Designing a minibinder against the spore protein Tlp

The target is the small, acid-soluble spore protein Tlp from Bacillota, or possibly one domain of it: MAFNNKPKPDDRSDNAEKIQSMIQDTTENIQKAEESMQFTDSEQQREQIEAKNQRRRESIESFQAELQDET

The starting design is a minibinder of 94 residues: SLSEEEKLIIQKILIFIYVSEIISIIEKKEGKNSSLAKDLRETYEIVSEILEKELSMEALEEAMDLIHKPAIKSTAAMEIYLQADMALDKVEAQ

The two are predicted to dock like this:
């Protein structure tokens, strides 16, 4: 297959794939944590899980913003 | 199966392993004198003080929140932070 003048993928291309993977992994962690809240009777544990998930959502927002910069 | 005490100890060890790796990567990428590297080293010291004073799920969560604030500024730091987040959850589920 013939090469074109396009340079080889740089860190920005690899970063986009890494960022997309991190969004997926973080989303799965939120889902697992939401499922685990069904098994807790403790309001303290529920509040801790919810705070952790809020931090995870902030991470996703940051990843999505960075993804725009990388594409 | 792990006792609650054993889980806390393992999670503490994991936090220090991962934050040390974050610091190493940022120092390599941006230099030891970058403001992010300095913030991460200060965070390491604060986290160490918190976790030596009290080992509880609340203290572990506070540590992770403190690390998150500087780590979110770097994609490379957040890659490692996410590994830490998942690893702590796996230990908790034991």
């Amino acid at each position: 297959m013939a090469f074109n003048n396009k340079p080889k993928p740089d860190d920005r291309s690899d970063n986009a794939e890494k960022i997309q993977s991190m969004i997926q992994d973080t989303t799965e962690n939120i889902q697992k944590a939401e499922e685990s809240m069904q098994f807790t009777d403790s309001e303290q544990q529920r509040e801790q899980i919810e705070a952790k998930n809020q931090r995870r959502r902030e991470s996703i927002e940051s990843f999505q913003a960075e993804l725009q910069d990388e594409t | 199966s792990l006792s609650e005490e054993e889980k806390l100890i393992i999670q503490k060890i994991l936090i220090f392993i991962y934050v040390s790796e974050i610091i190493s990567i940022i120092e390599k990428k941006e230099g030891k004198n970058s403001s992010l590297a300095k913030d991460l080293r200060e965070t390491y010291e604060i986290v160490s003080e918190i976790l030596e004073k009290e080992l509880s799920m609340e203290a572990l969560e506070e540590a992770m929140d403190l690390i998150h604030k500087p780590a979110i500024k770097s994609t490379a730091a957040m890659e490692i932070y996410l590994q830490a987040d998942m690893a702590l959850d796996k230990v908790e589920a034991q």

The site lies on the target's helices, where nonpolar Ile19, Met22 and Phe63 accompany polar Gln48, Ser59 and Ser62 and positively charged Lys52, Arg55 and Arg56. The binder meets it with helices 3 and 4. All structures and binding effects described here are computed, not measured. Each variant carries one mutation in the binder and is compared with the template, the best design so far.

Binder Glu61, on helix 3, rests against target Gln48. With histidine in place of Glu61, how does the variant compare with the template? It is predicted to bind worse. Histidine touches target Gln48 and Lys52, so lost contact is not the explanation; its ring may be an awkward fit.

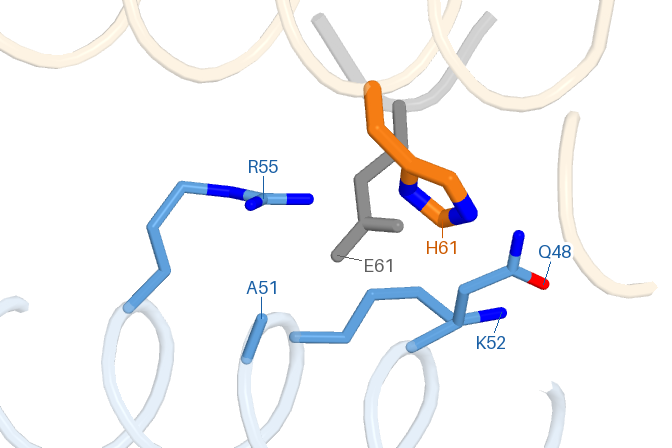
Histidine (orange) in place of Glu61 (gray), with target Gln48, Lys52 and Arg55 in blue. Only one of the repeated predictions is pictured each time, with dashes for its possible hydrogen bonds; the discussion ignores those that don't recur across predictions.

Binder Glu79, on helix 4, lies against target Met22. How does arginine in place of Glu79 change binding? It erodes predicted binding. The variant cannot be placed reliably on the target, though repulsion from nearby target Lys18 is a possible cause.

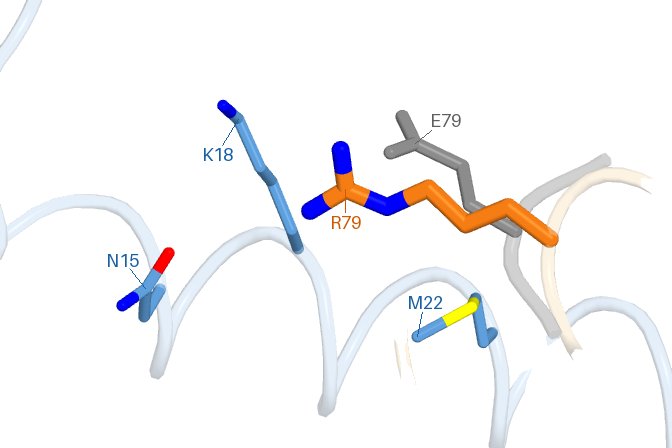
Arginine in place of Glu79, with target Asn15, Lys18 and Met22.

Is serine in place of Glu61, the binder residue against target Gln48, expected to increase affinity? Yes, a large increase is expected, and this variant becomes the template. Serine forms a hydrogen bond with target Gln48, while binder Leu82 trades target Thr26 for Phe63. A small polar side chain may let the helices settle together more comfortably than glutamate or histidine does.

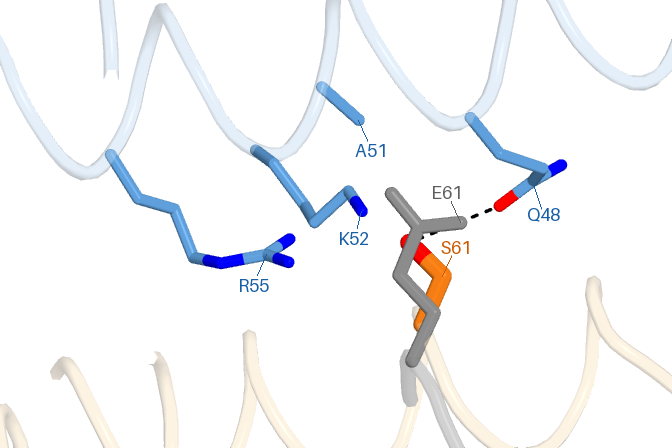
Serine in place of Glu61, with target Gln48, Lys52 and Arg55.

Is phenylalanine in place of Glu79, which touches target Met22, predicted to improve on the template? No, it is a large step backward. No dependable model of the complex emerges, but a rigid ring may be hard to accommodate here.

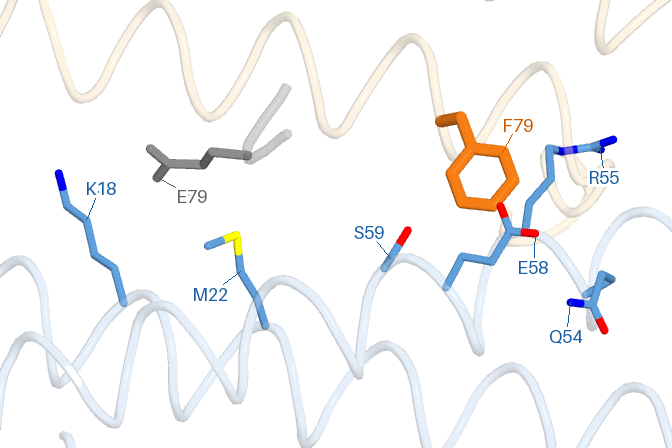
Phenylalanine in place of Glu79, overlaid on the template's pose, with target Lys18 and Met22.

Binder Glu58, on helix 3, touches target Gln44 and forms a hydrogen bond with it. Does leucine in place of Glu58 leave the target more firmly bound? No, far less firmly, according to the prediction. The new contacts are uncertain, but leucine's side chain cannot form that hydrogen bond, which may account for the loss.

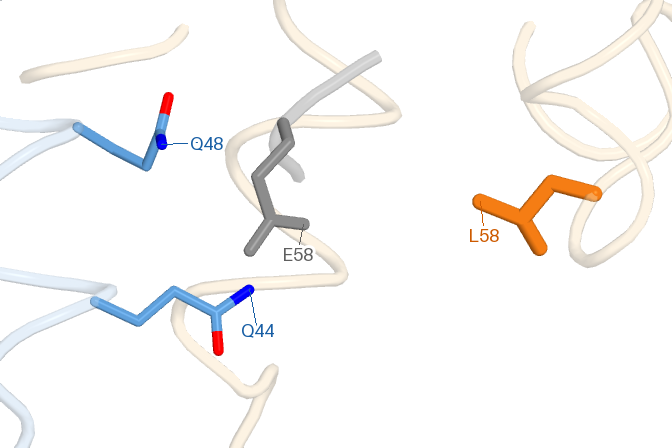
Leucine in place of Glu58, overlaid on the template's pose, with target Gln44 and Gln48.

Binder Thr75, on helix 4, only grazes target Asn15, Ile19, Met22 and Glu66. What, briefly, is the predicted consequence of lysine in place of Thr75? A steep decline. Lysine forms a hydrogen bond with target Asn15 and lies along Ile19 and Met22. These added contacts do not explain the result; a long, charged side chain may be costly to fit beside nonpolar residues.

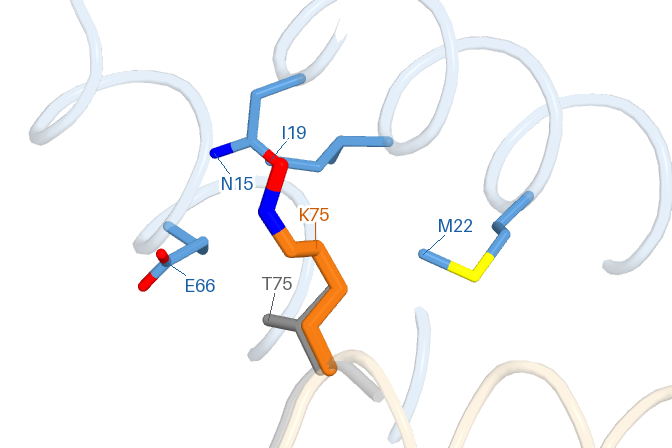
Lysine in place of Thr75, with target Asn15, Ile19, Met22 and Glu66.

With tyrosine in place of Thr75, at that same lightly touching position, how does the binder compare with the template? It is predicted to bind far worse, and its placement is unresolved. Taken with the lysine result, this suggests there is little room for a large side chain.

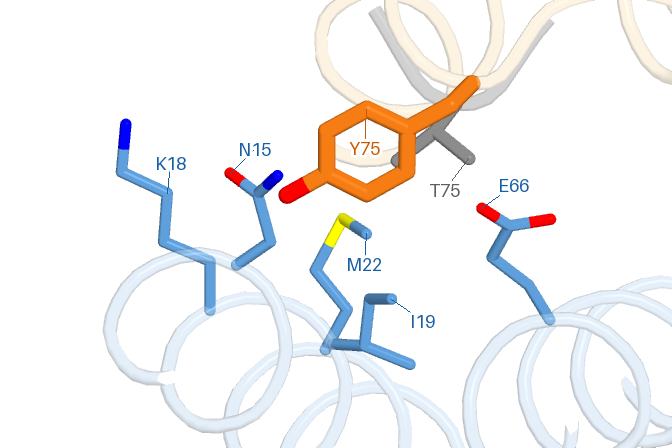
Tyrosine in place of Thr75, with target Asn15, Ile19, Met22 and Glu66.

Binder Asp65, on helix 3, sits against target Arg55 and forms a salt bridge with it. What does leucine in place of Asp65 do to binding? It sharply erodes predicted binding. Leucine still touches the arginine but cannot pair with its charge, so a polar partner probably suits this spot better.

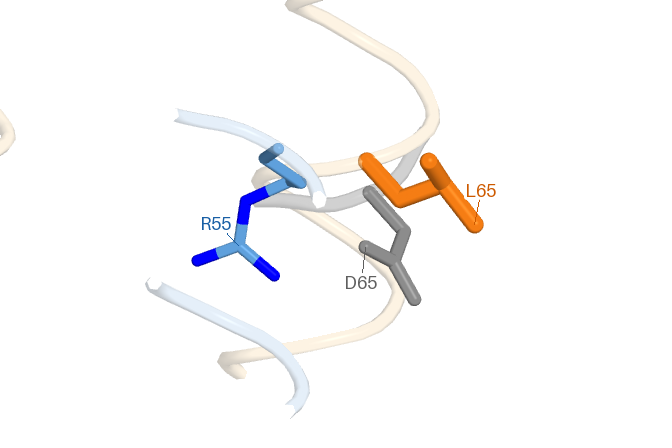
Leucine in place of Asp65, with target Arg55.

Binder Asp85, on helix 4, forms a salt bridge with target Arg56. Is phenylalanine in place of Asp85 expected to raise affinity? No, a large decrease is expected. The modelled complex is too uncertain to show new contacts, but exchanging a charge pair for a bulky neutral ring is the likely cost.

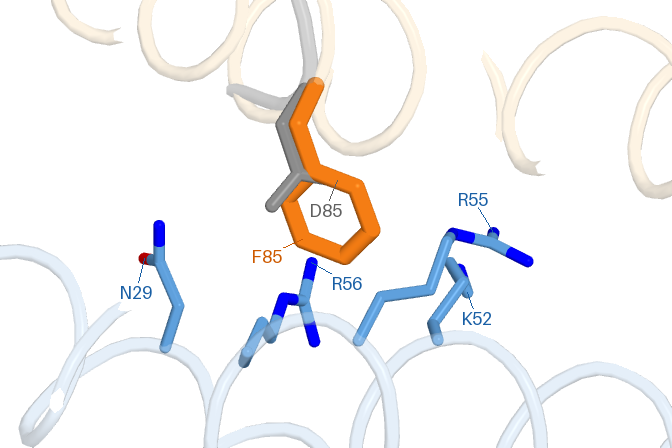
Phenylalanine in place of Asp85, overlaid on the template's pose, with target Asn29, Lys52 and Arg56.

Is tyrosine in place of Asp85, the partner of target Arg56, predicted to be an improvement? No, it is a major setback, with no trustworthy bound arrangement. Adding a hydroxyl to the ring apparently does not make up for aspartate's charge and compact size.

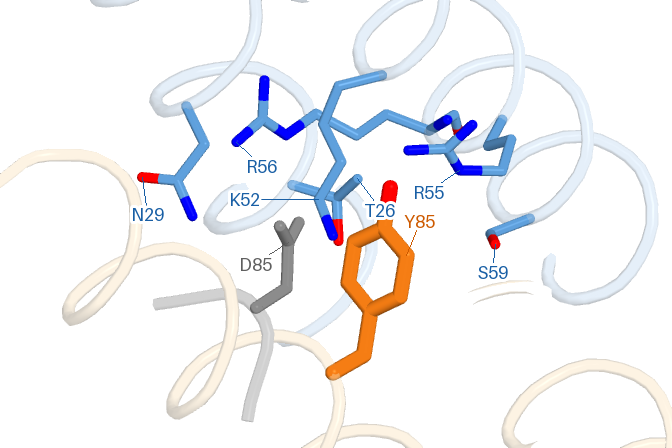
Tyrosine in place of Asp85, with target Asn29, Lys52 and Arg56.

Binder Met78, on helix 4, leans on target Phe63. Does asparagine in place of Met78 hold the target more firmly? Yes, the predicted hold is firmer, and the mutation joins Ser61 in the template. Asparagine keeps the Phe63 contact and forms hydrogen bonds with the backbone and side chain of target Ser59, which probably helps fix the helix in position. Elsewhere, binder His68 reaches target Glu58, binder Thr75 meets target Ile19, and the backbone of binder Ile72 gains a hydrogen bond to target Ser62.

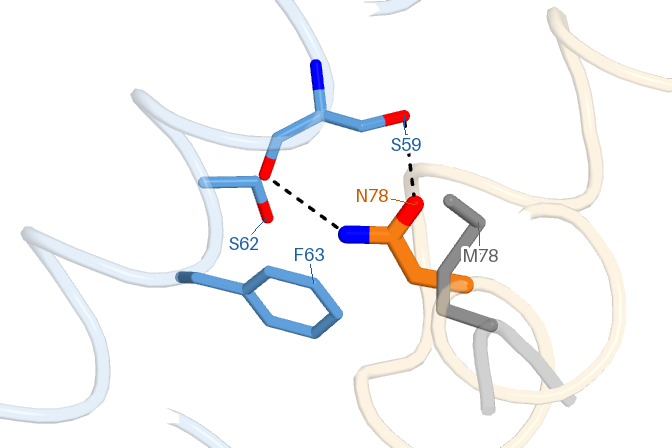
Asparagine in place of Met78, with target Ser59, Ser62 and Phe63.

Binder Glu52, on helix 2, has no lasting contact with the target. What is the predicted effect of asparagine in place of Glu52? Essentially none, and the template keeps glutamate. Asparagine also stays clear of the target, which likely explains the indifference.

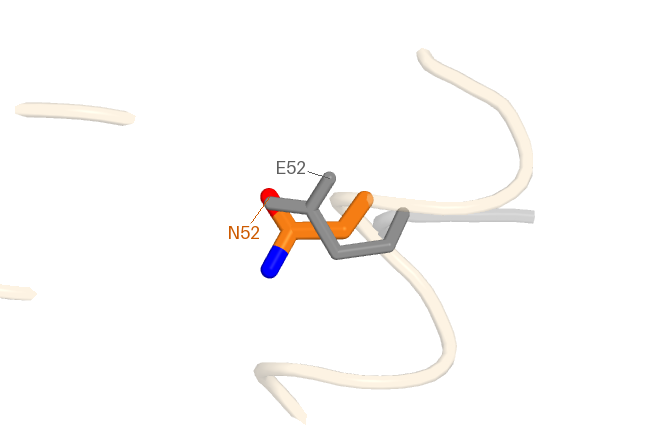
Asparagine in place of Glu52, with no target residue near enough to draw.

In the current template, binder Asp65 only brushes target Arg55. With asparagine in place of Asp65, how does the variant compare? It is predicted to bind comparably, so aspartate stays. Asparagine also just skims the arginine, while binder Glu58 loses its packing against target Gln44. Polarity may matter more than charge here, although the leucine variant comes from an earlier template with the salt bridge intact.

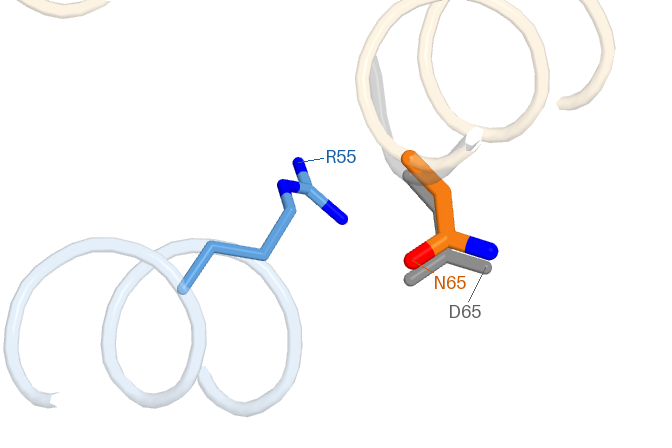
Asparagine in place of Asp65, with target Arg55.

Binder Asn78 forms hydrogen bonds with target Ser59 and touches Phe63. How does phenylalanine in place of Asn78 change binding? It greatly weakens predicted binding, leaving the binder's position in doubt. The ring cannot supply those hydrogen bonds and may crowd a space that accepts flexible methionine.

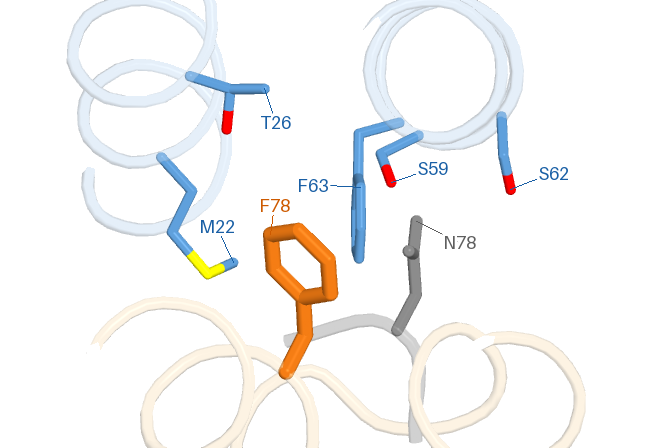
Phenylalanine in place of Asn78, with target Ser59, Ser62 and Phe63.

Binder Glu79 now forms a salt bridge with target Lys18 and touches Met22 and Phe63. Is methionine in place of Glu79 expected to increase affinity? Yes, an increase is expected, and the mutation enters the template. Methionine nestles against target Lys18, Ile19 and Phe63, while binder Met86 gains contact with target Met22 and Asp25. Nonpolar packing seems to outweigh the lost salt bridge. Methionine may suit the patch because it lacks arginine's charge and phenylalanine's rigidity, though those variants come from earlier templates.

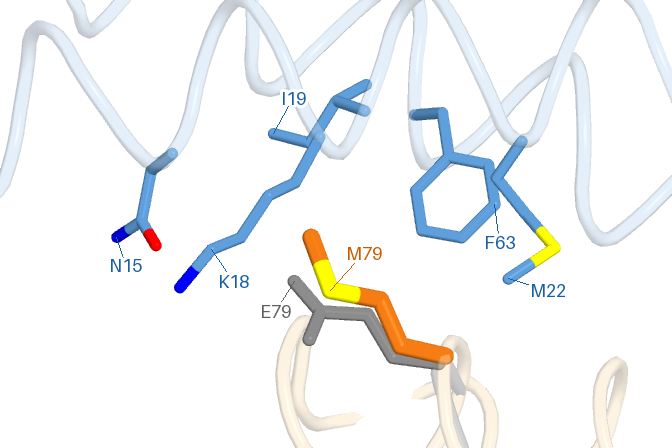
Methionine in place of Glu79, with target Lys18, Ile19, Met22 and Phe63.

Binder Phe16, on helix 1, makes no consistent contact with the target. Is leucine in place of Phe16 predicted to improve on the template? No, it is roughly equal and is not carried forward. Leucine does not engage the target either, and one nonpolar residue presumably serves the fold about as well as the other.

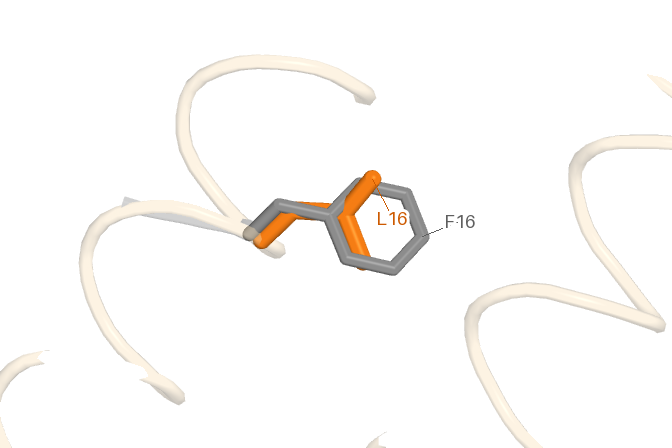
Leucine in place of Phe16, with no target residue near enough to draw.

Binder His68, on helix 3, touches target Arg55 and Glu58 and forms hydrogen bonds with target Ser59 and the Arg55 backbone. Does phenylalanine in place of His68 leave the target more firmly bound? No, the computed hold is weaker. The new ring keeps the packing but lacks histidine's hydrogen bonds. Binder Ile72 and Asn78 also lose hydrogen bonds, to target Ser62 and the Ser59 backbone respectively, and binder Met86 parts from target Asp25. Histidine thus appears to support a wider polar network.

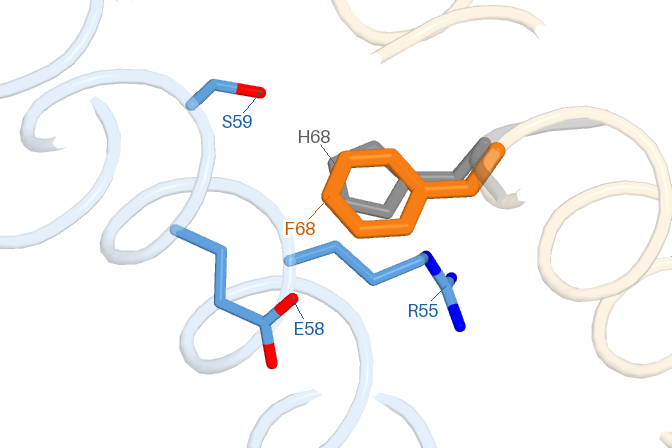
Phenylalanine in place of His68, with target Arg55, Glu58 and Ser59.

Binder Tyr81, on helix 4, forms a hydrogen bond with target Arg55. What, in short, is the predicted consequence of threonine in place of Tyr81? A large decline. How this variant sits on the target is unclear, but threonine's hydroxyl probably cannot reach the arginine from so short a side chain.

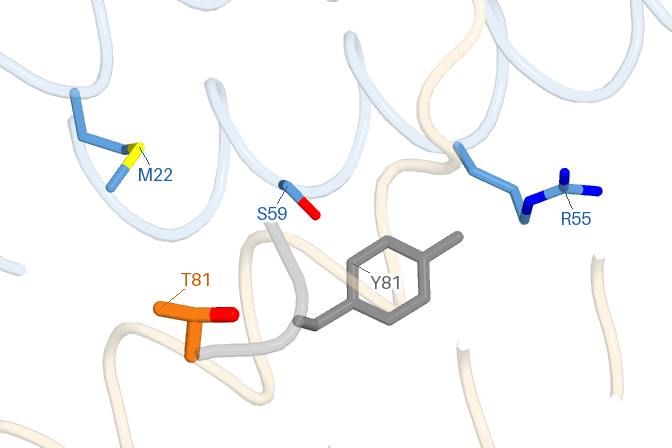
Threonine in place of Tyr81, overlaid on the template's pose, with target Met22, Arg55 and Ser59.

The best design overall has serine in place of Glu61, asparagine in place of Met78 and methionine in place of Glu79. It is predicted to bind far better than the start, and its interface is modelled with confidence.

Its sequence is: SLSEEEKLIIQKILIFIYVSEIISIIEKKEGKNSSLAKDLRETYEIVSEILEKELSMEALSEAMDLIHKPAIKSTAANMIYLQADMALDKVEAQ

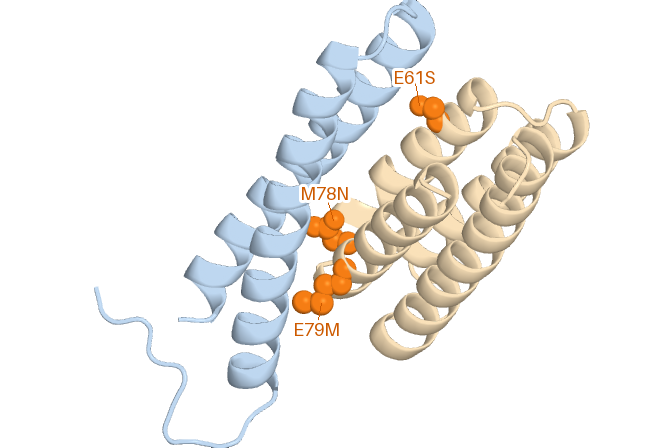
The whole final complex, with the target pale blue, the binder pale orange and the side chains that differ from the start as orange spheres.

What does this target want from a binder? The predictions favor hydrogen bonds to target Arg55, Ser59 and Ser62, supplied by binder His68, Asn78, Tyr81 and the backbone of Ile72. They favor acidic side chains opposite target Lys52 and Arg56, where binder Asp85 and Asp89 form salt bridges. Over the target's Ile19, Met22 and Phe63, they favor flexible nonpolar side chains, as in binder Met79, Leu82 and Met86. The roles of binder positions 72, 82, 86 and 89 rest on modelled contacts alone, since no variant changes them.

Elsewhere on the binder, the predictions favor small polar residues at 61 and 75, glutamate at 58, and aspartate or asparagine at 65. They argue against leucine at 58 or 65, histidine at 61, large side chains at 75, arginine at 79, phenylalanine at 68, 78 or 79, aromatic rings at 85, and shortening Tyr81 to threonine.